The starting design is a 63-residue minibinder that lays two helices against a helical patch of its target, a bilaterian protein containing the C-terminal domain of ATPase V1 complex subunit H.

Target sequence: MFPSSFDEYATEVKSGRLEWSPVHRSAQFWRENAPRLNEKNYELLRILIHLLETSRDTQVLSVASYDIGEYVRHYPRGKHVIEQLGGKQLVMQLLSHEDPNVRYEALLAVQKLMVHNWEYLGRQLEKEQNTTTTKPTTGSGVLTAKS

Starting binder: GDEDEDDEEEEEEDERDLRRLRRALEEYSKQPPSKKNDELIEILKRLIRFIELELRRRRARRQ

Co-folded model of the target and the binder:
Amino acid sequence: MFPSSFDEYATEVKSGRLEWSPVHRSAQFWRENAPRLNEKNYELLRILIHLLETSRDTQVLSVASYDIGEYVRHYPRGKHVIEQLGGKQLVMQLLSHEDPNVRYEALLAVQKLMVHNWEYLGRQLEKEQNTTTTKPTTGSGVLTAKS
Amino acid sequence: GDEDEDDEEEEEEDERDLRRLRRALEEYSKQPPSKKNDELIEILKRLIRFIELELRRRRARRQ
């Protein structure tokens, strides 16, 4: 029996020694496995977030930040989970880190935590386009739009 | 009612996020120019703008 990519990922995360192995940057890995980070009461996510808080290894901080970003990018409901576990605030704090690679990965993760949510909300509100403008065709004055 | 409380909570969170991002932008703008630092500044500016627009939209609904 061969270990799966997720089994290898979980082993790496549990060891606390994160490296830039290919799995972290694999879009296929995240598409297939992002929701699995919820398993066992968010075991792997809690470890990633603990590493963000406690590690002094800039590679560990960079990889953990990246993985949180990919988790929410491929599993948008995960934003809520990361916020409840305190991960968003920890990534925000890393924006002030002395290492430029840590700052870079932290900012990209913050962007994924925030922009994805804002894009969804913006589409709903903007939507469309004025579906409301057709509703009161008689009540008009509708086009006091500027000019 | 309840809508006002929810919007107020969301506005407070967005305002805290905005303060942190603006502070980071100030700090990064004080660093010597570099290609990587310029890239971070641009990402921060875009993110700040997104949140500012969302705050404006929420406030417009309340008027």
């Amino acid at each position: 029996m061969f270990p799966s990519s997720f089994d290898e990922y979980a082993t790496e995360v549990k060891s606390g020694r994160l490296e830039w192995s290919p799995v972290h940057r694999s879009a296929q890995f995240w598409r297939e496995n992002a929701p699995r980070l919820n398993e066992k009461n968010y075991e792997l996510l809690r470890i990633l977030i603990h590493l963000l808080e406690t590690s002094r290894d800039t590679q560990v901080l960079s990889v953990a930040s990246y993985d949180i970003g990919e988790y929410v990018r491929h599993y948008p409901r995960g934003k809520h989970v990361i916020e409840q576990l305190g991960g968003k605030q920890l990534v925000m704090q890393l924006l002030s880190h002395e290492d430029p690679n840590v700052r870079y990965e932290a900012l990209l993760a913050v962007q994924k935590l925030m922009v994805h949510n804002w894009e969804y909300l913006g589409r709903q509100l903007e939507k469309e386009q004025n579906t409301t403008t057709t509703k009161p065709t008689t009540g008009s004055g509708v086009l006091t739009a500027k000019s | 009612g309840d809508e006002d409380e929810d919007d107020e909570e969301e506005e407070e969170e967005d305002e805290r996020d905005l303060r942190r991002l603006r502070r980071a932008l100030e700090e990064y703008s004080k660093q010597p120019p570099s290609k990587k630092n310029d890239e971070l500044i641009e990402i921060l500016k875009r993110l700040i703008r997104f949140i500012e627009l969302e705050l404006r939209r929420r406030r417009a609904r309340r008027q």

On the binder's first helix, Glu13 and Asp17 form salt bridges with target Lys88, while Asp17, Arg20 and Leu21 surround target Met92. Binder Tyr28 hydrogen-bonds to the backbone of target Leu95. Along the second helix, Leu40, Ile43, Leu44, Leu47, Phe50 and Ile51 cover a strip of the target running from Tyr104 to Val115.

All structures and binding effects here are model predictions, and experiments might show otherwise. Each design mutates the best binder so far, called the template.

## Design 1

With Leu21Ile and Lys36Arg, predicted affinity falls. Ile21 still rests on target Met92, and Arg36 keeps the lysine's hydrogen bond to target Asn101 and its contact with Tyr104. These preserved contacts do not explain the loss.

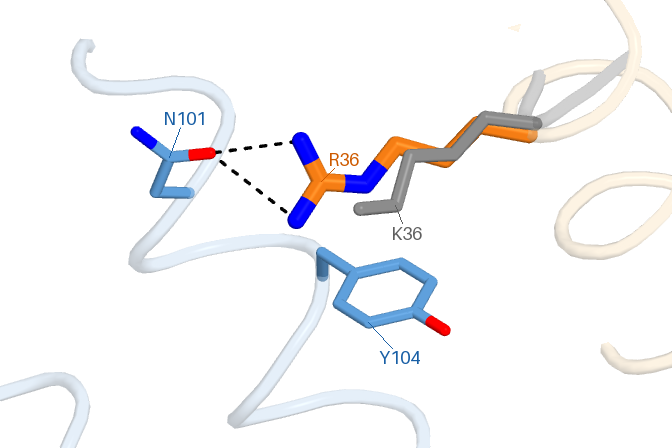
Lys36Arg near target Asn101 and Tyr104, with the old binder overlaid on the new pose, the old side chain gray, the new orange and target residues blue. Only one of the repeated predictions is pictured each time, with dashes for its possible hydrogen bonds; some don't hold up in repeat predictions, and the text doesn't count them.

## Design 2

Asp17Tyr and Arg20Lys make predicted affinity fall sharply. Tyr17 lies against target Lys88 but cannot replace the aspartate's salt bridge, while Lys20 stays on target Met92. The lost charge pair is the likelier cause, although neither mutation is tested alone.

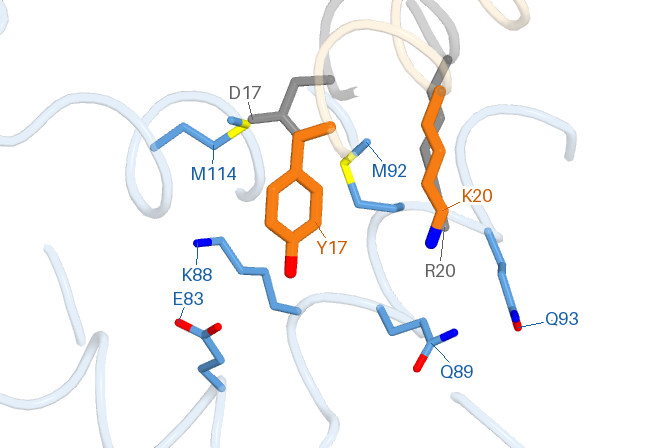
Asp17Tyr and Arg20Lys beside target Lys88, Met92 and Met114.

## Design 3

The modelled interface improves with Lys36Arg and Phe50Gly, and this design becomes the template. Arg36 again preserves the lysine's contacts. Position 50 gives up its packing on target Val115 and only grazes Trp118. Removing a bulky ring may let the helix settle better, but the contacts show no clear gain.

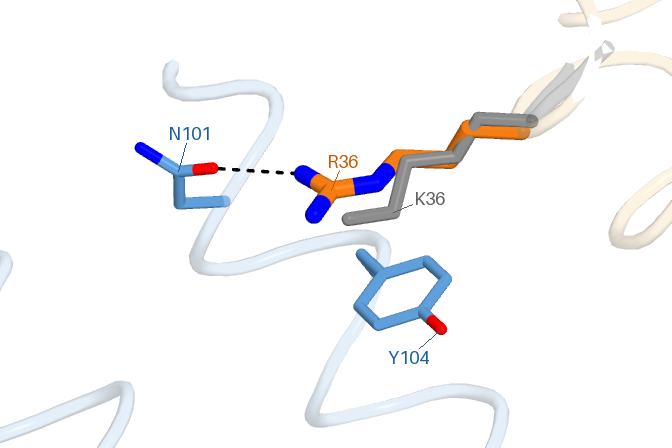
Lys36Arg near target Asn101 and Tyr104, with the old binder overlaid.

## Design 4

Combining Arg20His with Leu21Tyr makes the modelled interface deteriorate badly. Both positions still touch target Met92, but Tyr21 trades target Met114 for Leu95 and Val110. The binder shifts, and its Leu47 and Ile51 leave target Gln111 and Met114, suggesting that the larger ring pries the second helix away.

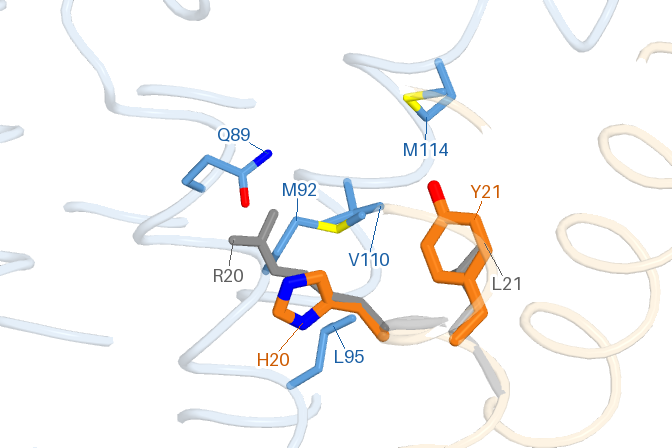
Leu21Tyr and Arg20His among target Met92, Leu95 and Val110, with the old binder overlaid.

## Design 5

Predicted affinity falls with Arg20His and Glu39Arg. His20 remains on target Met92, and position 39 only brushes target Tyr104 and Leu108 with either charge. The contacts leave the decline unexplained.

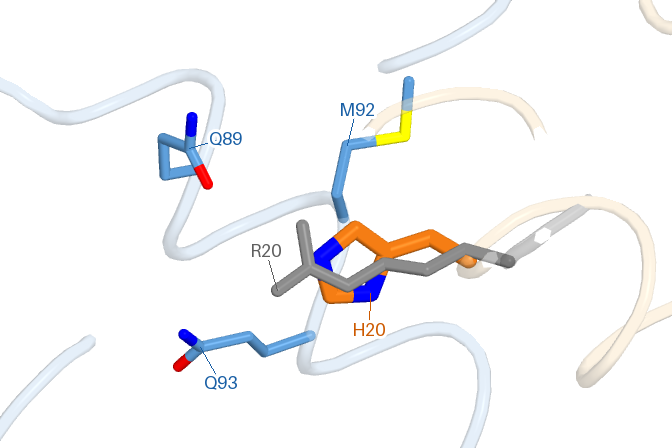
Arg20His beside target Gln89, Met92 and Gln93.

## Design 6

Arg22Gln and Tyr28Trp bring a steep fall in predicted affinity. Position 22 has no lasting target contact before or after. Trp28 retains the backbone hydrogen bond to target Leu95 and the contact with Arg103, adding packing on Leu95 and Leu107. The larger ring may fit poorly, though the contacts reveal no defect.

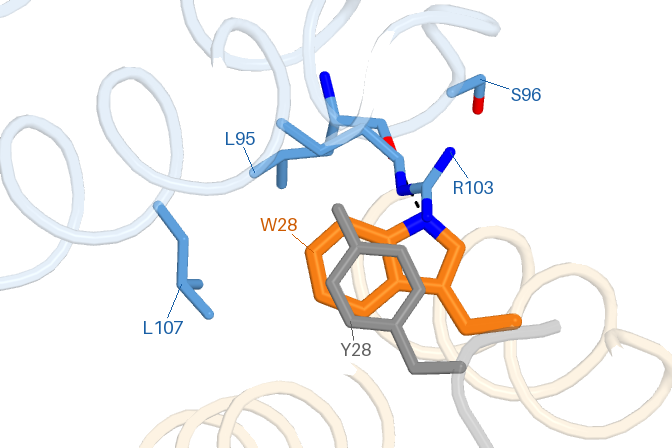
Tyr28Trp among target Leu95, Arg103 and Leu107.

## Design 7

With Arg20His and Glu27Ile, predicted affinity rises, and both mutations join the template. Where Glu27 had no stable partner, Ile27 packs against target Ser96 and Arg103. His20 touches target Gln93 as well as Met92.

The binder shifts: its Arg23 reaches target Ser96, its Tyr28 switches hydrogen bonding to the backbones of target Arg103 and Tyr104, and its Arg36 loses the bond to target Asn101. Since Arg20His also appears in two poorer designs, the new nonpolar contact at 27 plausibly helps, but its effect is not isolated.

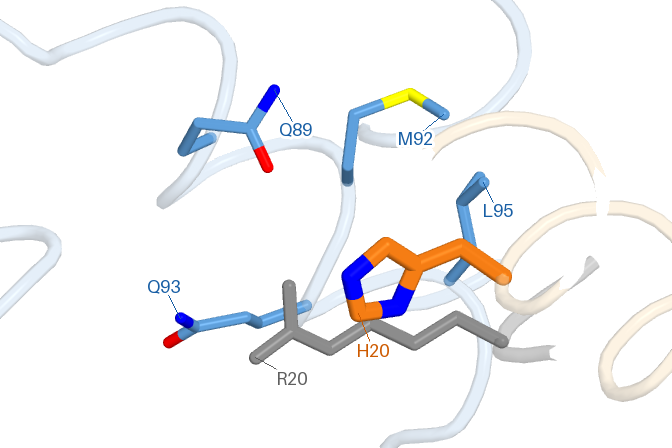
Arg20His near target Met92, Gln93 and Leu95.

## Design 8

The modelled interface deteriorates with Glu13Met and Arg57Lys. In a shifted pose, Met13 meets target Met114 and Asn117 instead of pairing with Lys88. Position 57, previously free, hydrogen-bonds to target Tyr120. The added contacts apparently fail to repay the lost salt bridge.

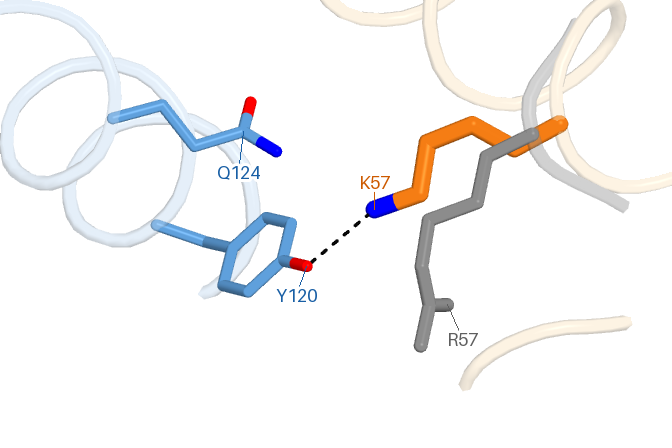
Arg57Lys near target Tyr120 and Gln124, with the old binder overlaid.

## Design 9

Leu53Ile and Arg57Met leave predicted affinity about level, so the template stays. Neither position engages the target steadily, before or after. A shift brings binder Arg46 and Leu47 onto target Trp118 without evident benefit.

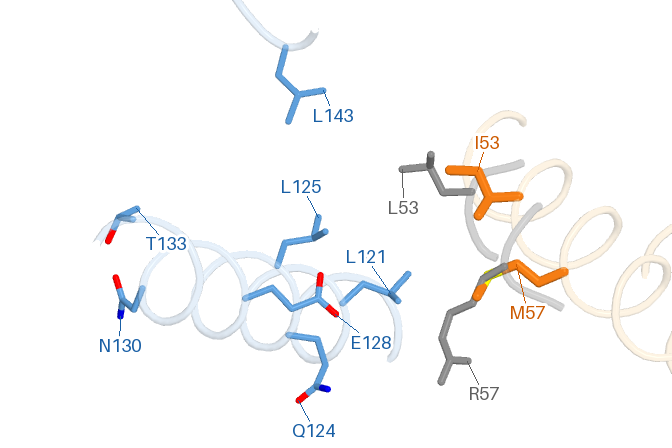
Leu53Ile and Arg57Met with target Leu121, Gln124 and Leu125.

## Design 10

With Leu40Phe and Gly50Val, the modelled interface deteriorates severely. Phe40 keeps the leucine's partners, target Tyr104 and Leu107, while Val50 gains target Asn117 and Leu121. The binder moves, and its Tyr28 loses the bond to target Tyr104. Extra bulk at either position could be responsible.

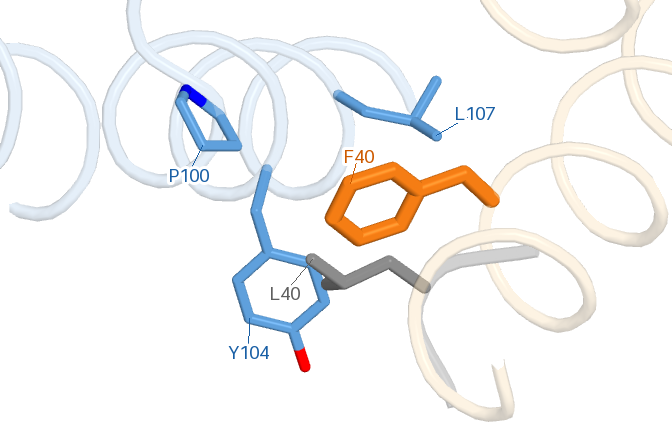
Leu40Phe beside target Pro100, Tyr104 and Leu107.

## Design 11

Predicted affinity holds roughly steady with Glu39Arg and Arg57Met, and neither is kept. Position 39 remains without a stable partner, and Met57 only skims target Glu128, consistent with both lying outside the main interface.

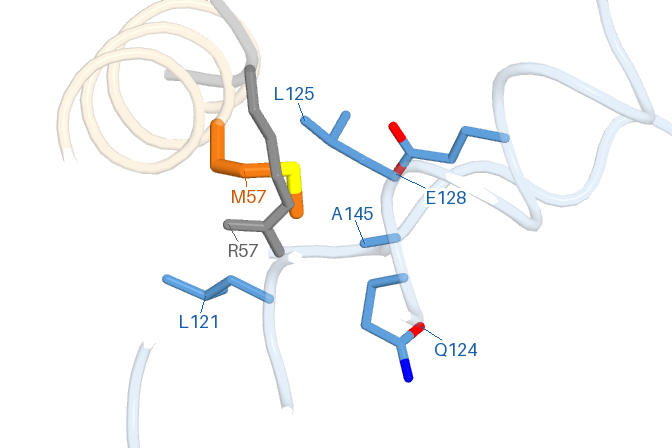
Arg57Met with target Gln124, Leu125 and Glu128.

## Design 12

Ala24Asp and Leu40Gln cause a large fall in predicted affinity. Position 24 still meets target Leu95, and position 40 target Tyr104 and Leu107, but pressing polar groups onto these hydrophobic residues probably costs favorable interactions with water. The pose also shifts, shedding contacts with target Gln93 and Ser96.

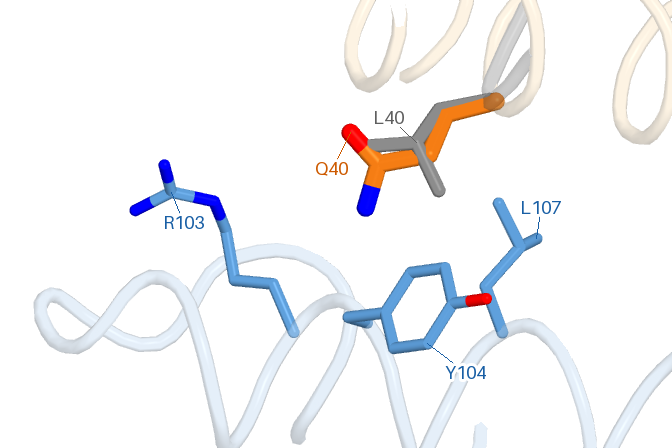
Leu40Gln near target Arg103, Tyr104 and Leu107, with the old binder overlaid.

## Design 13

With Arg16Lys and Arg57Lys, predicted affinity is essentially unchanged, and the template stands. Both mutations conserve charge at the periphery. Although the pose shifts, position 16 still just grazes target Gln89 and position 57 stays unengaged.

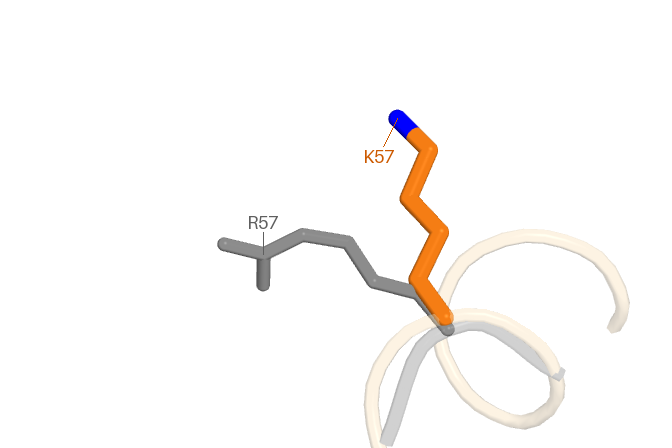
Arg57Lys with the old binder overlaid and no target residue close enough to draw.

## Design 14

Gln31Met and Leu47Lys make the modelled interface deteriorate. Loop position 31 remains at the edge of target Arg103. Lys47 keeps the packing on target Gln111, adding a salt bridge to Glu119 and hydrogen bonds to the Gln111 and Met114 backbones. However, the binder shifts and its Tyr28 loses both backbone bonds, which may outweigh those gains.

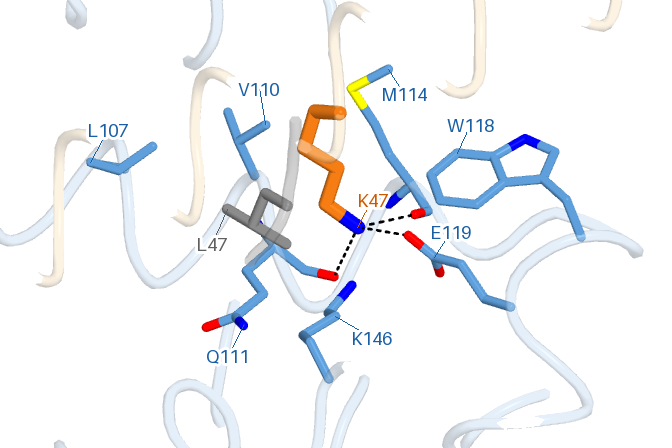
Leu47Lys among target Gln111, Met114 and Glu119.

## Design 15

Predicted affinity falls with Ile27Thr and Tyr28Ala. Thr27 keeps target Arg103 but loses Ser96, and Ala28 retains none of the tyrosine's contacts. Binder Arg36 regains its bond to target Asn101 as the pose shifts, apparently too little to compensate.

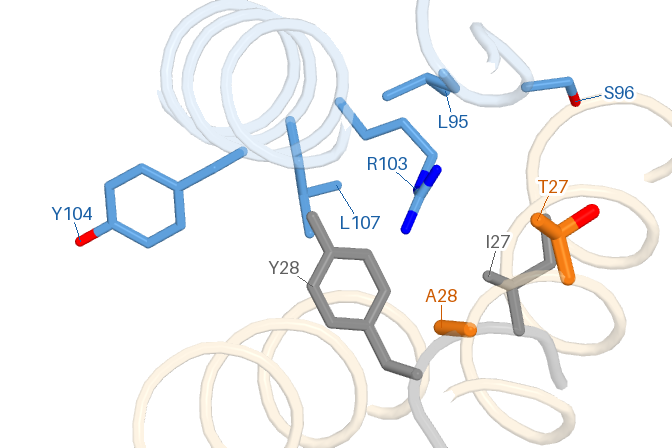
Ile27Thr and Tyr28Ala near target Ser96, Arg103 and Tyr104.

## Design 16

With Tyr28Lys and Ile43Leu, predicted affinity falls steeply. Lys28 loses the tyrosine's hydrogen bonds and packing, whereas Leu43 stays on target Leu107 and Gln111. This points toward position 28, though the altered shape at 43 may contribute.

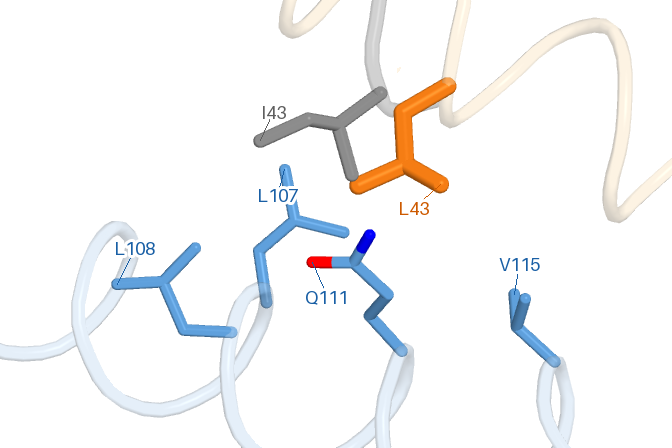
Ile43Leu beside target Leu107, Leu108 and Gln111.

## Design 17

Arg49Trp and Leu53Met leave the modelled interface about as good as before and are not retained. Trp49 gains a contact with target Gly122, while position 53 still lacks a steady partner. Packing beyond the main patch seems to add little.

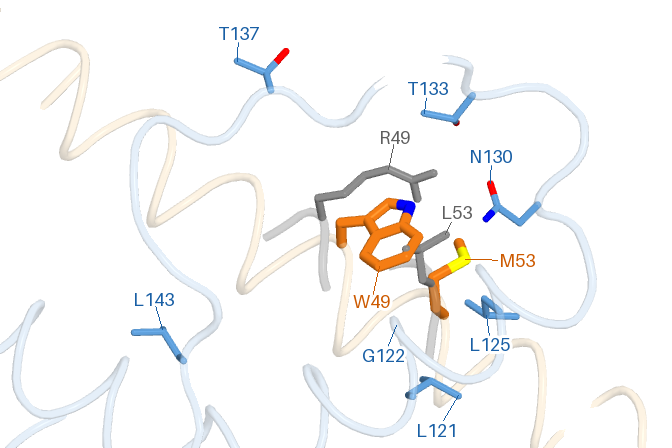
Arg49Trp and Leu53Met with target Leu121, Gly122 and Leu125.

## Design 18

Predicted affinity scarcely changes with Leu53Phe and Arg56Glu, so the template stays. Phe53 now reaches target Leu121, another peripheral contact, and position 56 remains unengaged despite its reversed charge.

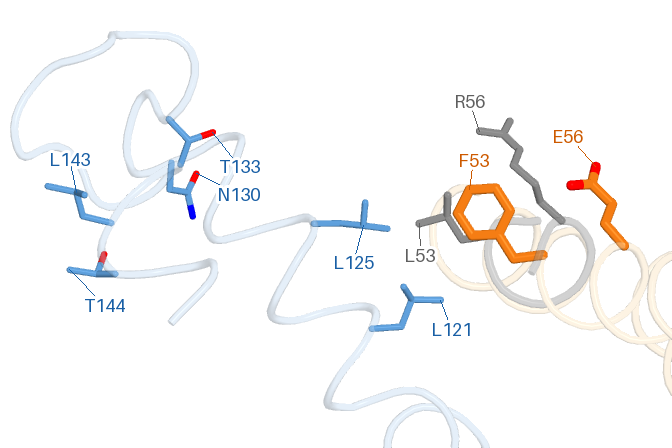
Leu53Phe and Arg56Glu with target Leu121 and Leu125.

## What the predictions favor

The best binder is design 7, carrying Arg20His, Glu27Ile, Lys36Arg and Phe50Gly. Its interface is modelled with confidence, and its predicted affinity is far above that of the starting design.

Final binder: GDEDEDDEEEEEEDERDLRHLRRALEIYSKQPPSKRNDELIEILKRLIRGIELELRRRRARRQ

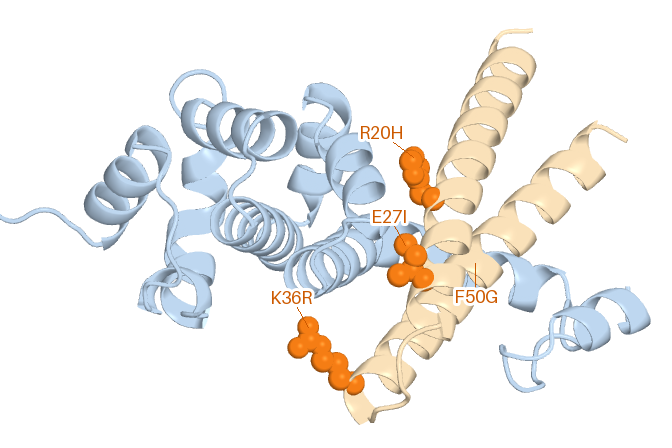
The final complex, with the target pale blue, the binder pale orange and side chains that differ from the start as orange spheres.

On the binder's first helix, the predictions favor acidic residues at 13 and 17 facing target Lys88, and modest nonpolar residues at 21 and 24 against target Met92 and Leu95. His20 is favored in combination with Ile27, which covers target Ser96 and Arg103. Tyrosine suits position 28, offering both a ring for packing and hydrogen bonds to the target backbone; designs with tryptophan, alanine or lysine there all fare worse.

On the second helix, they favor aliphatic side chains at 40, 43, 44, 47 and 51 along target Tyr104, Leu107, Gln111 and Met114, accompanied by Arg36 and the small Gly50. Changes at 49, 53, 56 and 57 bring no evident gain.

Because mutations come in pairs, these preferences remain inferences. They argue against removing the salt bridges, adding bulk at 21, 40 or 50, placing polar groups at 24, 40 or 47, and gaining new contacts at the expense of binder Tyr28.